# Fitting a nanobody to a DUF2442 domain-containing protein

This site on a DUF2442 domain-containing protein from a Planctomycetaceae bacterium mixes hydrophobic side chains with charged residues and exposed backbone. A nanobody must cover the nonpolar surface while compensating any polar groups it takes away from water. All structures and outcomes here are computed predictions, with no experimental measurement behind them.

Target sequence: MSTLTLANSPTAVEVRISDDTLTVTLADGRVVSVPISWYPRLSHALPQHRSIWEFIGRGHGIHWPELDEDISVENLLLGQPSGEGARSFSRWKQWYREKLIEQDAAANGGPAPPPGNSGVTAGTPSVS

Starting nanobody: EVQLVESGGGLVQAGGSLRLSCVASGIFSLSKAAAWYRQPPGNERDWVATINGRTPSYADSVKGRFTVSRDNAKNTLYLQMNSLEPEDTATYYCWDESTKIWGQGTLVTVSS

The two are predicted to dock like this:
Amino acid sequence: MSTLTLANSPTAVEVRISDDTLTVTLADGRVVSVPISWYPRLSHALPQHRSIWEFIGRGHGIHWPELDEDISVENLLLGQPSGEGARSFSRWKQWYREKLIEQDAAANGGPAPPPGNSGVTAGTPSVS
Amino acid sequence: EVQLVESGGGLVQAGGSLRLSCVASGIFSLSKAAAWYRQPPGNERDWVATINGRTPSYADSVKGRFTVSRDNAKNTLYLQMNSLEPEDTATYYCWDESTKIWGQGTLVTVSS
């Protein structure tokens, strides 16, 4: 057992996301598709924000910088949906709404950047 | 300094095709994620397509008609636009995720 190197850890090499599914291609050739509804933040987000993702942990995780969402490839394979509770999701929705409002204001004054961390976090309620 | 320069816009009849290019200049390559947006006359800028690594994503209004691609050796982002409609008339901008830089835009006019 002393020098075996196990190289079979699941890593992602491609992510595709539609309005209803998240599909991840693994380095070993497997393809895993799950309902997007497993991840409230992805399900709620605009398509352009879902399209911006990056691998973390050398492909063991997937991060959406516009949404502040992380998904573990291992949890995906284990069939583990998001554990986000209602209070946490409500705070995130408020943050996301403020980001979208900031983005709309910038679009009226010139070229709009894609949504990102626009600096305004939750704390100022607004109708949306 | 990094600049994005769009080209390939012009006047085209409905049903026609155009291919837009966006070349990143300066010392940096296009980032892993890059996108096309468009601004119709008198309207807000709308997302059109993203390519993230090799993975494209599209707005519903262009799905099946537009194809985003990239050539990393040429540091270039492309948008192939087929079956163009008058509603596709807009200034098209490319965007780079890591630098947050926008191009200057290229005008596409689709006549009926």
């Amino acid at each position: 057992m002393s020098t075996l190197t196990l190289a079979n850890s699941p890593t992602a090499v491609e992510v595709r996301i539609s309005d209803d599914t998240l599909t991840v291609t693994l380095a070993d050739g497997r393809v895993v598709s799950v309902p997007i509804s497993w991840y409230p933040r992805l399900s709620h987000a605009l398509p352009q924000h879902r399209s911006i993702w990056e691998f973390i942990g050398r492909g063991h995780g997937i991060h959406w910088p516009e949404l502040d969402e992380d998904i573990s490839v291992e949890n995906l394979l284990l069939g583990q949906p998001s554990g986000e509770g209602a209070r946490s999701f409500s705070r995130w929705k408020q943050w996301y709404r403020e980001k979208l409002i900031e983005q709309d204001a910038a679009a009226n004054g010139g070229p709009a950047p894609p949504p990102g961390n626009s600096g305004v976090t939750a704390g100022t309620p607004s109708v949306s | 300094e990094v600049q994005l320069v769009e080209s390939g816009g012009g006047l085209v009849q409905a049903g026609g095709s155009l291919r837009l290019s966006c070349v990143a200049s300066g010392i940096f390559s296009l980032s892993k994620a890059a996108a096309w947006y468009r601004q119709p006359p008198g309207n807000e800028r709308d997302w059109v397509a993203t390519i993230n690594g090799r993975t494209p994503s599209y707005a519903d209004s262009v799905k099946g008609r537009f194809t985003v691609s990239r050539d990393n050796a040429k540091n270039t982002l492309y948008l192939q636009m087929n079956s163009l409609e008058p509603e596709d008339t807009a200034t098209y901008y490319c965007w780079d995720e890591s630098t947050k830089i926008w191009g200057q835009g290229t005008l596409v006019t689709v006549s009926s």

Numbering is sequential along each chain, and every substitution is in the binder. Initially, binder T50 and N52 in CDR2 hydrogen bond to the target segment from S51 to W53, while framework W47 rests against target P47 and Q48.

## Variant 1

Three CDR2 substitutions come together: N to H at position 52, P to I at position 56 and S to V at position 57. N52 hydrogen bonds to the backbone of target S51 and W53, while P56 and S57 graze target R16 and S51, respectively.

The modelled interaction gets much weaker, and the starting design remains the running best. No reliable binding arrangement emerges. Histidine may fail to reproduce the amide's hydrogen bonds, though the other substitutions could contribute.

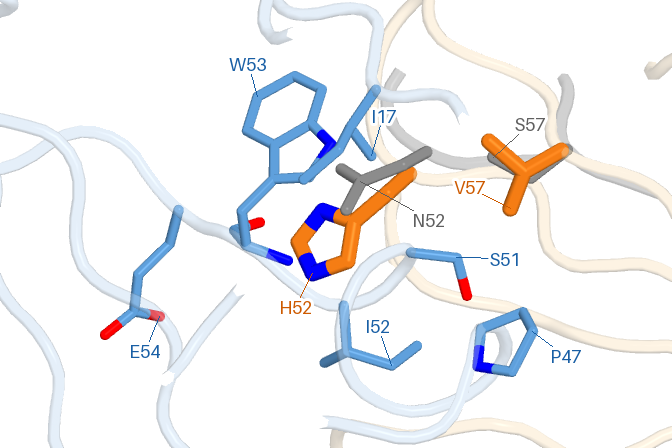
N to H at position 52 and S to V at position 57, overlaid on the earlier pose, with old side chains gray, new ones orange and target residues, including I17, S51 and W53, blue. These views use one predicted model apiece and draw its polar contacts as dashes; the description keeps to bonds found in a majority of the models.

## Variant 2

The sole substitution is T to V at position 55 in CDR2, where threonine lies against target R16.

The modelled interaction strengthens, making this the running best. The binder shifts, and V55 contacts both E14 and R16 on a target strand. Binder K32 now meets target W53, and binder R54 forms a salt bridge with E14, although it also approaches the positive R16. Valine replaces a hydroxyl with a methyl at nearly constant size, which probably suits the aliphatic stems of these charged target residues.

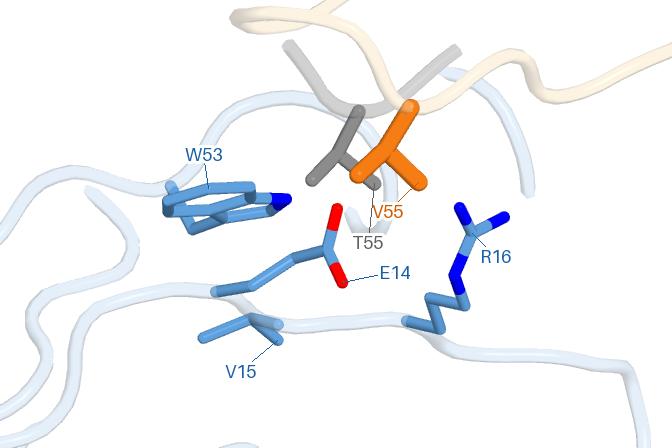
T to V at position 55, with target E14, V15, R16 and W53.

## Variant 3

This variant combines V to W at position 55 with T to I at position 99. V55 sits against target E14 and R16, whereas T99 in CDR3 has no persistent partner.

The result is a far weaker modelled interaction, with no dependable placement of the binder. An indole may be too large for the space valine fills, but its effect cannot be separated from that of I99.

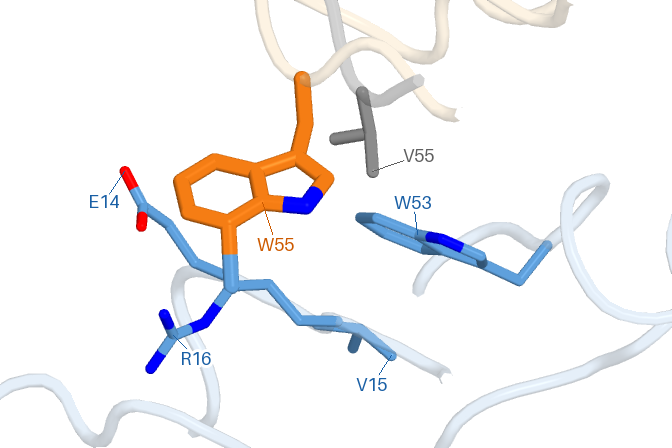
V to W at position 55, with target E14, R16 and W53.

## Variant 4

CDR1 takes K to Q at position 32 and A to L at position 34, and CDR3 takes E to K at position 97. K32 leans on target W53, A34 makes no lasting contact, and E97 touches target I52 near the similarly charged target E54.

The modelled interaction weakens sharply. In a shifted pose, K97 keeps the I52 contact and forms a salt bridge with E54, Q32 only brushes W53, and L34 finds no partner. Reduced packing on W53 may matter, and the new charge pair is not enough to rescue the combination.

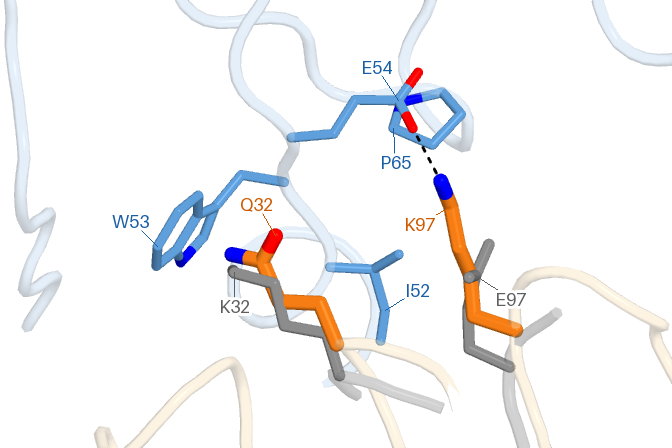
E to K at position 97 and K to Q at position 32, with target I52, W53 and E54.

## Variant 5

Here the only substitution is P to W at position 56, whose proline makes glancing contact with target R16.

The modelled interaction becomes much weaker, and the binder has no well-defined pose. So slight a contact does not explain the loss. Proline may hold CDR2 in a useful shape, or tryptophan may simply not fit.

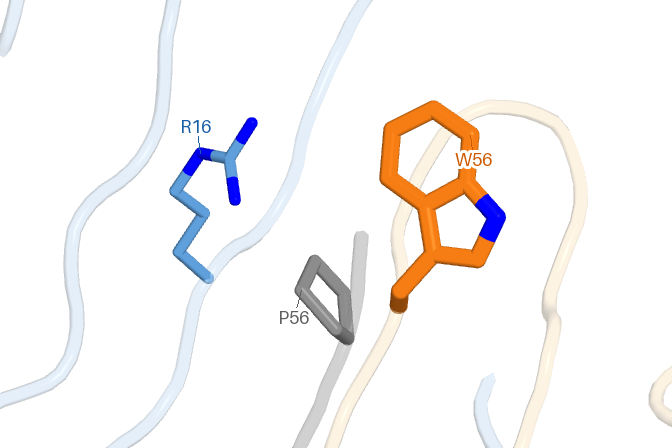
P to W at position 56, with target R16.

## Variant 6

The substitutions are K to R at position 32, R to K at position 54 and V to D at position 55. K32 contacts target W53, R54 pairs with target E14, and V55 covers target E14 and R16.

This gives a far weaker modelled interaction and no trustworthy complex. Two substitutions preserve charge, so aspartate is the likeliest culprit: it would put a carboxylate beside E14 in place of nonpolar packing.

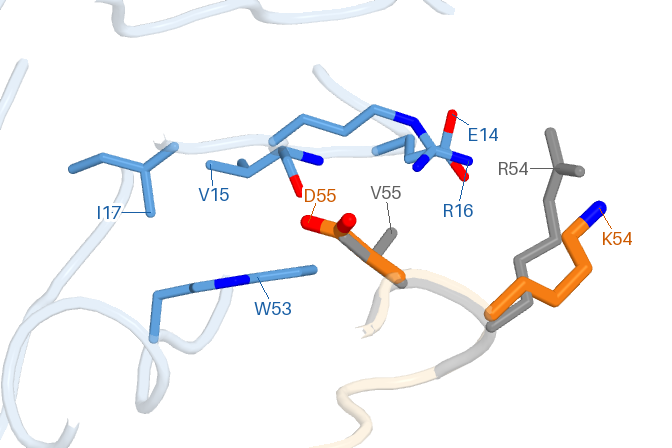
V to D at position 55 and R to K at position 54, overlaid on the earlier pose with target E14, R16 and W53.

## Variant 7

CDR3 receives E to F at position 97 and K to V at position 100. E97 lies against target I52, close to target E54, while K100 now only skims target E66.

The modelled interaction is much weaker, and the binder's placement becomes uncertain. Losing a positive charge near E66 could contribute, but the old contacts offer no clear explanation.

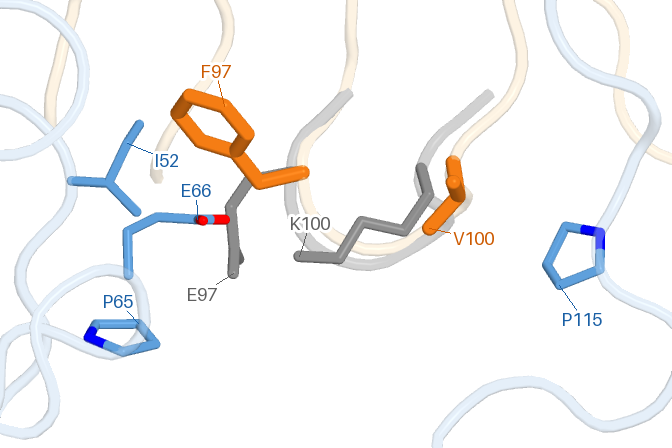
E to F at position 97 and K to V at position 100, overlaid on the earlier pose with target I52, P65 and E66.

## Variant 8

In CDR2, N to K at position 52 accompanies S to G at position 57. N52 bonds to the target backbone at S51 and W53, and S57 lightly touches S51.

The modelled interaction weakens greatly, leaving no convincing pose. Lysine is longer than asparagine and its charged tip cannot accept a hydrogen bond, so it probably matches that backbone poorly. Glycine may also loosen the loop.

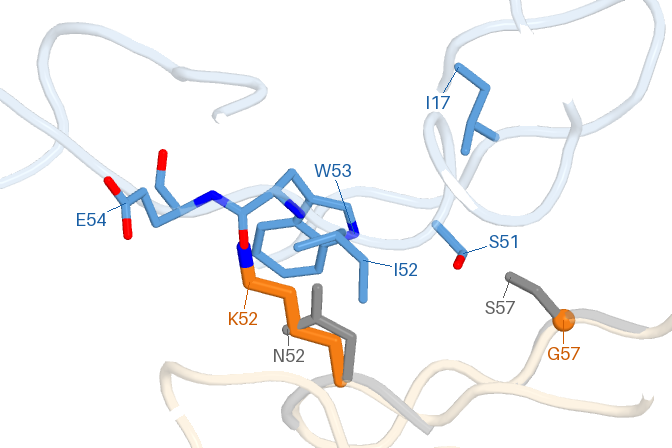
N to K at position 52 and S to G at position 57, overlaid on the earlier pose with target I17, S51 and W53.

## Variant 9

This variant pairs A to V at position 33 in CDR1 with S to N at position 57 in CDR2. A33 scarcely reaches target I52, and S57 is similarly marginal against target S51.

The modelled interaction gets stronger, and both substitutions join V55 in the running best. As the pose adjusts, V33 packs against I52, while N57 contacts S51 and hydrogen bonds to the backbone of target I17. Each modestly larger side chain appears to close a gap, though their separate contributions are unknown.

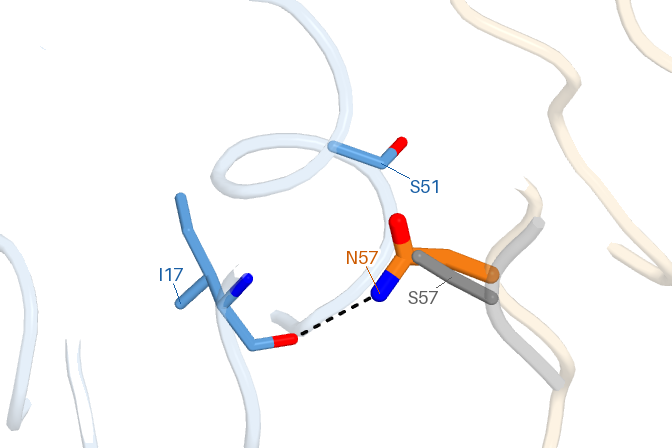
S to N at position 57, with target I17 and S51.

## Variant 10

The substitutions are K to H at position 32, V to F at position 55 and P to S at position 56. K32 now hydrogen bonds to the backbone of target W53 as well as packing against it. V55 contacts target E14 and R16, and P56 grazes R16.

A much weaker modelled interaction follows, without a reliable docking geometry. Crowding at position 55, a looser CDR2 and loss of the lysine's contacts are all plausible causes.

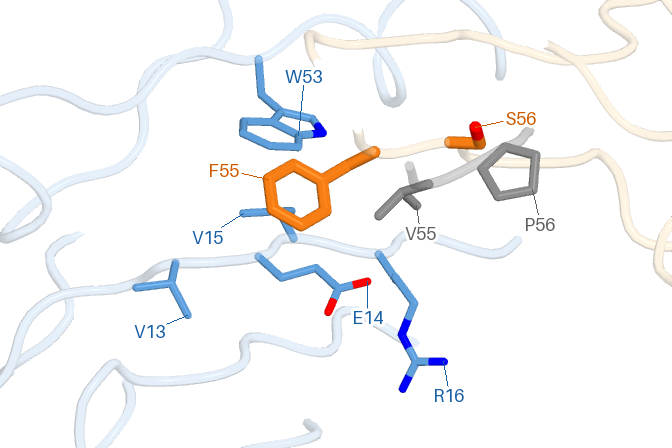
V to F at position 55 and P to S at position 56, with target E14, R16 and W53.

## Variant 11

K to Q at position 32 comes with V to T at position 55. The outgoing lysine engages target W53, and the valine spans target E14 and R16.

The modelled interaction gets weaker. The binder shifts, Q32 has no stable contact, and T55 retains R16 but loses E14. This agrees with the preference for valine in variant 2, although losing the lysine's hold on W53 may add to the cost.

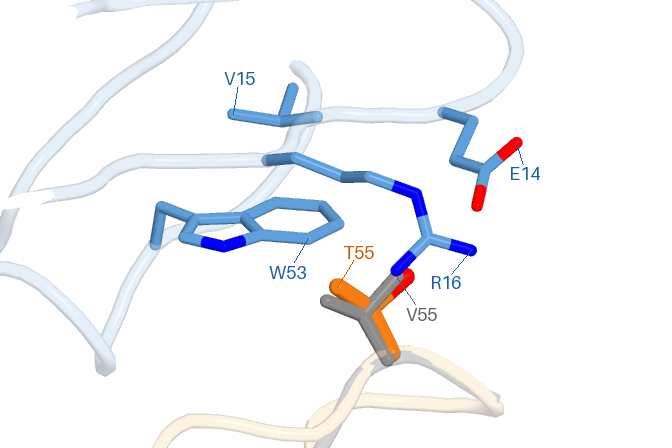
V to T at position 55, with target E14, R16 and W53.

## Variant 12

Two CDR2 side chains change: N to S at position 52 and N to S at position 57. N52 hydrogen bonds to the target backbone at S51 and W53, and N57 does so at I17.

The modelled interaction is far weaker, with no settled pose. Serine is probably too short to make the same bonds. Earlier designs dock with S57, which points toward position 52 without isolating it.

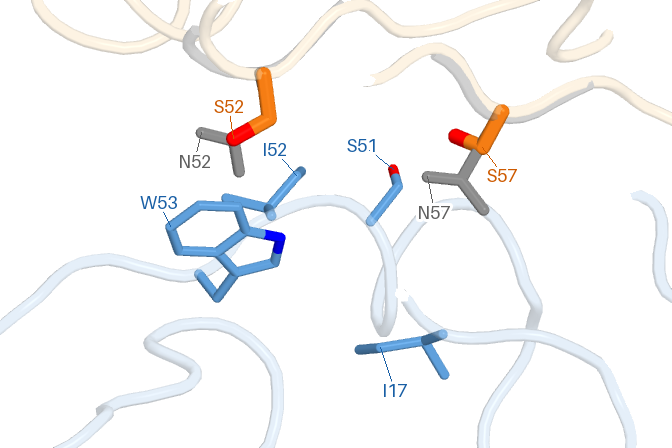
N to S at positions 52 and 57, overlaid on the earlier pose with target I17, S51 and W53.

## Variant 13

The single substitution is V to L at position 33, where valine rests on target I52.

The modelled interaction weakens greatly. L33 still contacts I52, but binder K32 loses its hydrogen bond and packing with target W53, and binder E97 loses I52. Leucine's extra length and different branching seem to preserve its own contact at the expense of its neighbours'.

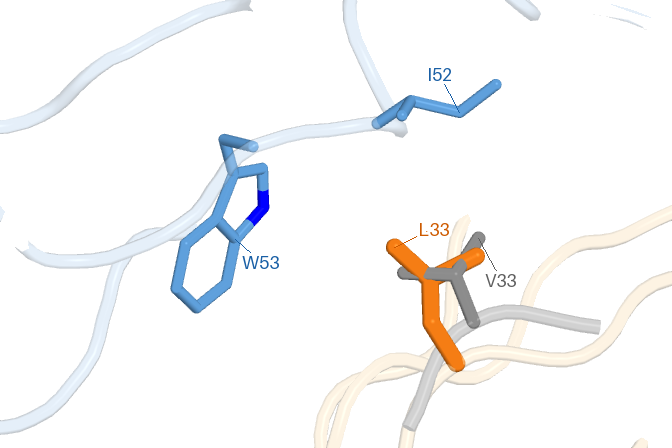
V to L at position 33, with target I52 and W53.

## Variant 14

Each CDR changes: A to L at position 34, R to D at position 54 and E to Y at position 97. In the running best, neither A34 nor R54 has a steady target partner, and E97 contacts target I52.

The modelled interaction grows stronger, and all three substitutions enter the running best. Y97 lies against target I52, P65 and E66 and hydrogen bonds to E66, while L34 and D54 make no lasting contact. The pose shifts, bringing binder W95 and W102 onto target P111, as W95 leaves I52 and binder K32 loses its packing on target W53.

Tyrosine is the likeliest contributor, offering a ring for the nonpolar surface and a hydroxyl for E66, but indirect effects from the other substitutions remain possible.

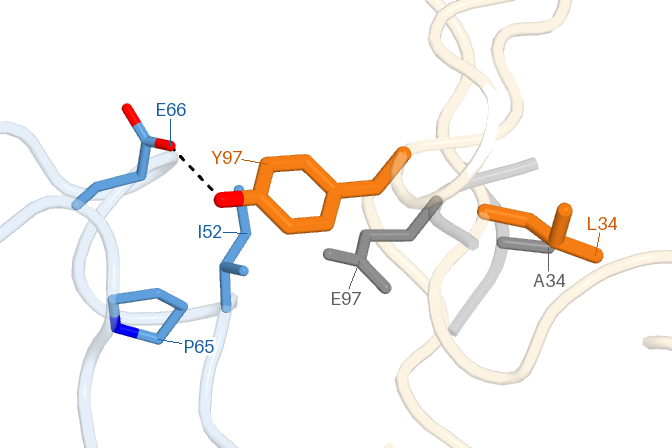
E to Y at position 97 and A to L at position 34, with target I52, P65 and E66.

## Variant 15

This variant makes V to T at position 33, N to V at position 52 and Y to F at position 97. V33 touches target I52, N52 bonds to the backbone of target S51 and W53, and Y97 engages target I52, P65 and E66.

The modelled interaction becomes far weaker, and no credible arrangement is found. V52 and F97 cannot form side-chain hydrogen bonds, while T33 brings a hydroxyl to a nonpolar contact. Any of these could be costly.

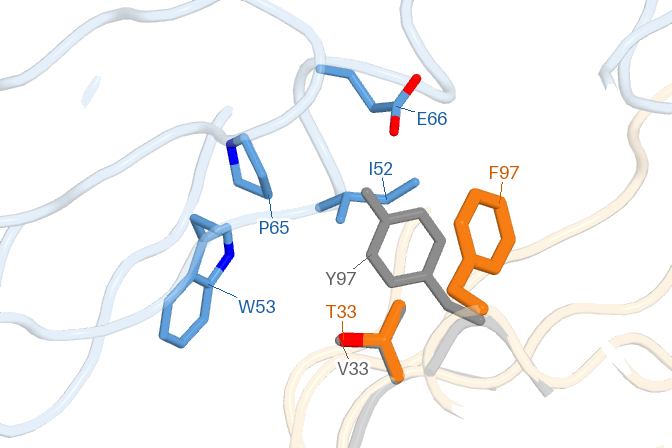
Y to F at position 97 and V to T at position 33, overlaid on the earlier pose with target I52, P65 and E66.

## Variant 16

N to L at position 52 is paired with I to L at position 101. N52 holds the backbone of target S51 and W53, whereas I101 in CDR3 just brushes target V120.

The outcome is a much weaker modelled interaction with an unresolved pose. Leucine roughly resembles asparagine in shape but lacks its amide, so lost hydrogen bonding seems a likelier cause than the peripheral substitution.

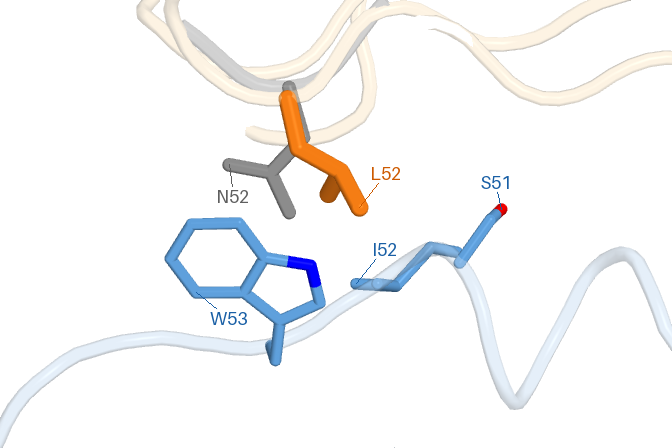
N to L at position 52, overlaid on the earlier pose with target S51, I52 and W53.

## Variant 17

The substitutions are K to L at position 32, N to L at position 52 and T to Y at position 99. K32 now only grazes target W53, N52 retains its backbone hydrogen bonds, and T99 has no regular contact.

The modelled interaction weakens sharply, so the running best stands. The binder cannot be placed reliably. Leucine at position 52 is shared with variant 16, again suggesting that hydrophobic surface cannot replace the amide.

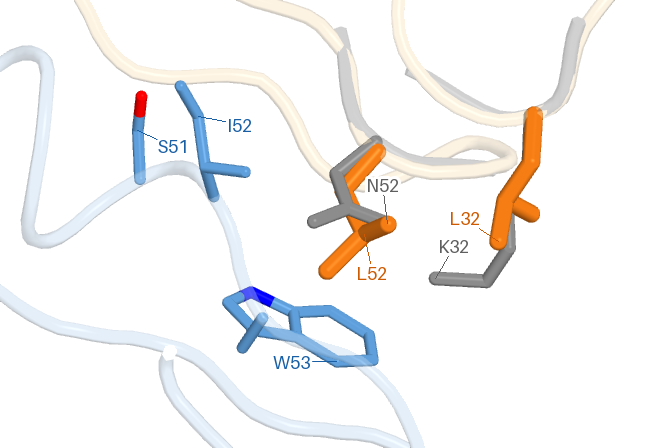
K to L at position 32 and N to L at position 52, overlaid on the earlier pose with target S51, I52 and W53.

## The resulting design

Variant 14 is the overall best, with a confidently predicted interface and a much stronger modelled interaction than the starting design. It carries the new residues V33, L34, D54, V55, N57 and Y97.

Final sequence: EVQLVESGGGLVQAGGSLRLSCVASGIFSLSKVLAWYRQPPGNERDWVATINGDVPNYADSVKGRFTVSRDNAKNTLYLQMNSLEPEDTATYYCWDYSTKIWGQGTLVTVSS

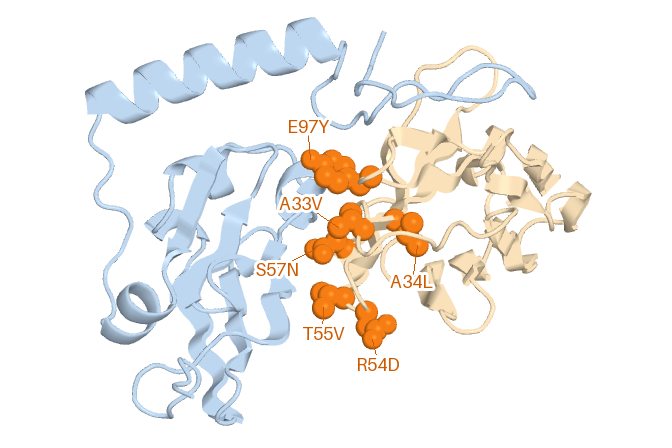
The whole final complex, with the target pale blue, the binder pale orange and side chains that differ from the start shown as orange spheres.

## What this target wants from a binder

The predictions favor a polar CDR2 core: T50 hydrogen bonding to target S51, N52 to the backbone of target S51 and W53, and N57 to the backbone of target I17. Every variant that replaces N52 loses a reliable pose, although each also carries other substitutions.

Around that core, they favor compact valines at position 33, against target I52, and at position 55, against target E14, R16 and W53. At position 97, tyrosine appears to suit target I52, P65 and E66 by combining packing with hydrogen bonding. L34 and D54 have no demonstrated role.

Large, mostly aromatic side chains complete the modelled interface. Binder W47 covers target P47 and Q48, while binder Y37, R45, Y93, W95 and W102 receive the proline-rich target loop from P111 to P114. Binder D60 remains near target D19, a possible repulsion that no variant tests.

The predictions argue most directly against leucine at position 33 and tryptophan in place of P56. With less certainty, they also disfavor bulky or acidic side chains at position 55 and giving up the asparagine at position 52.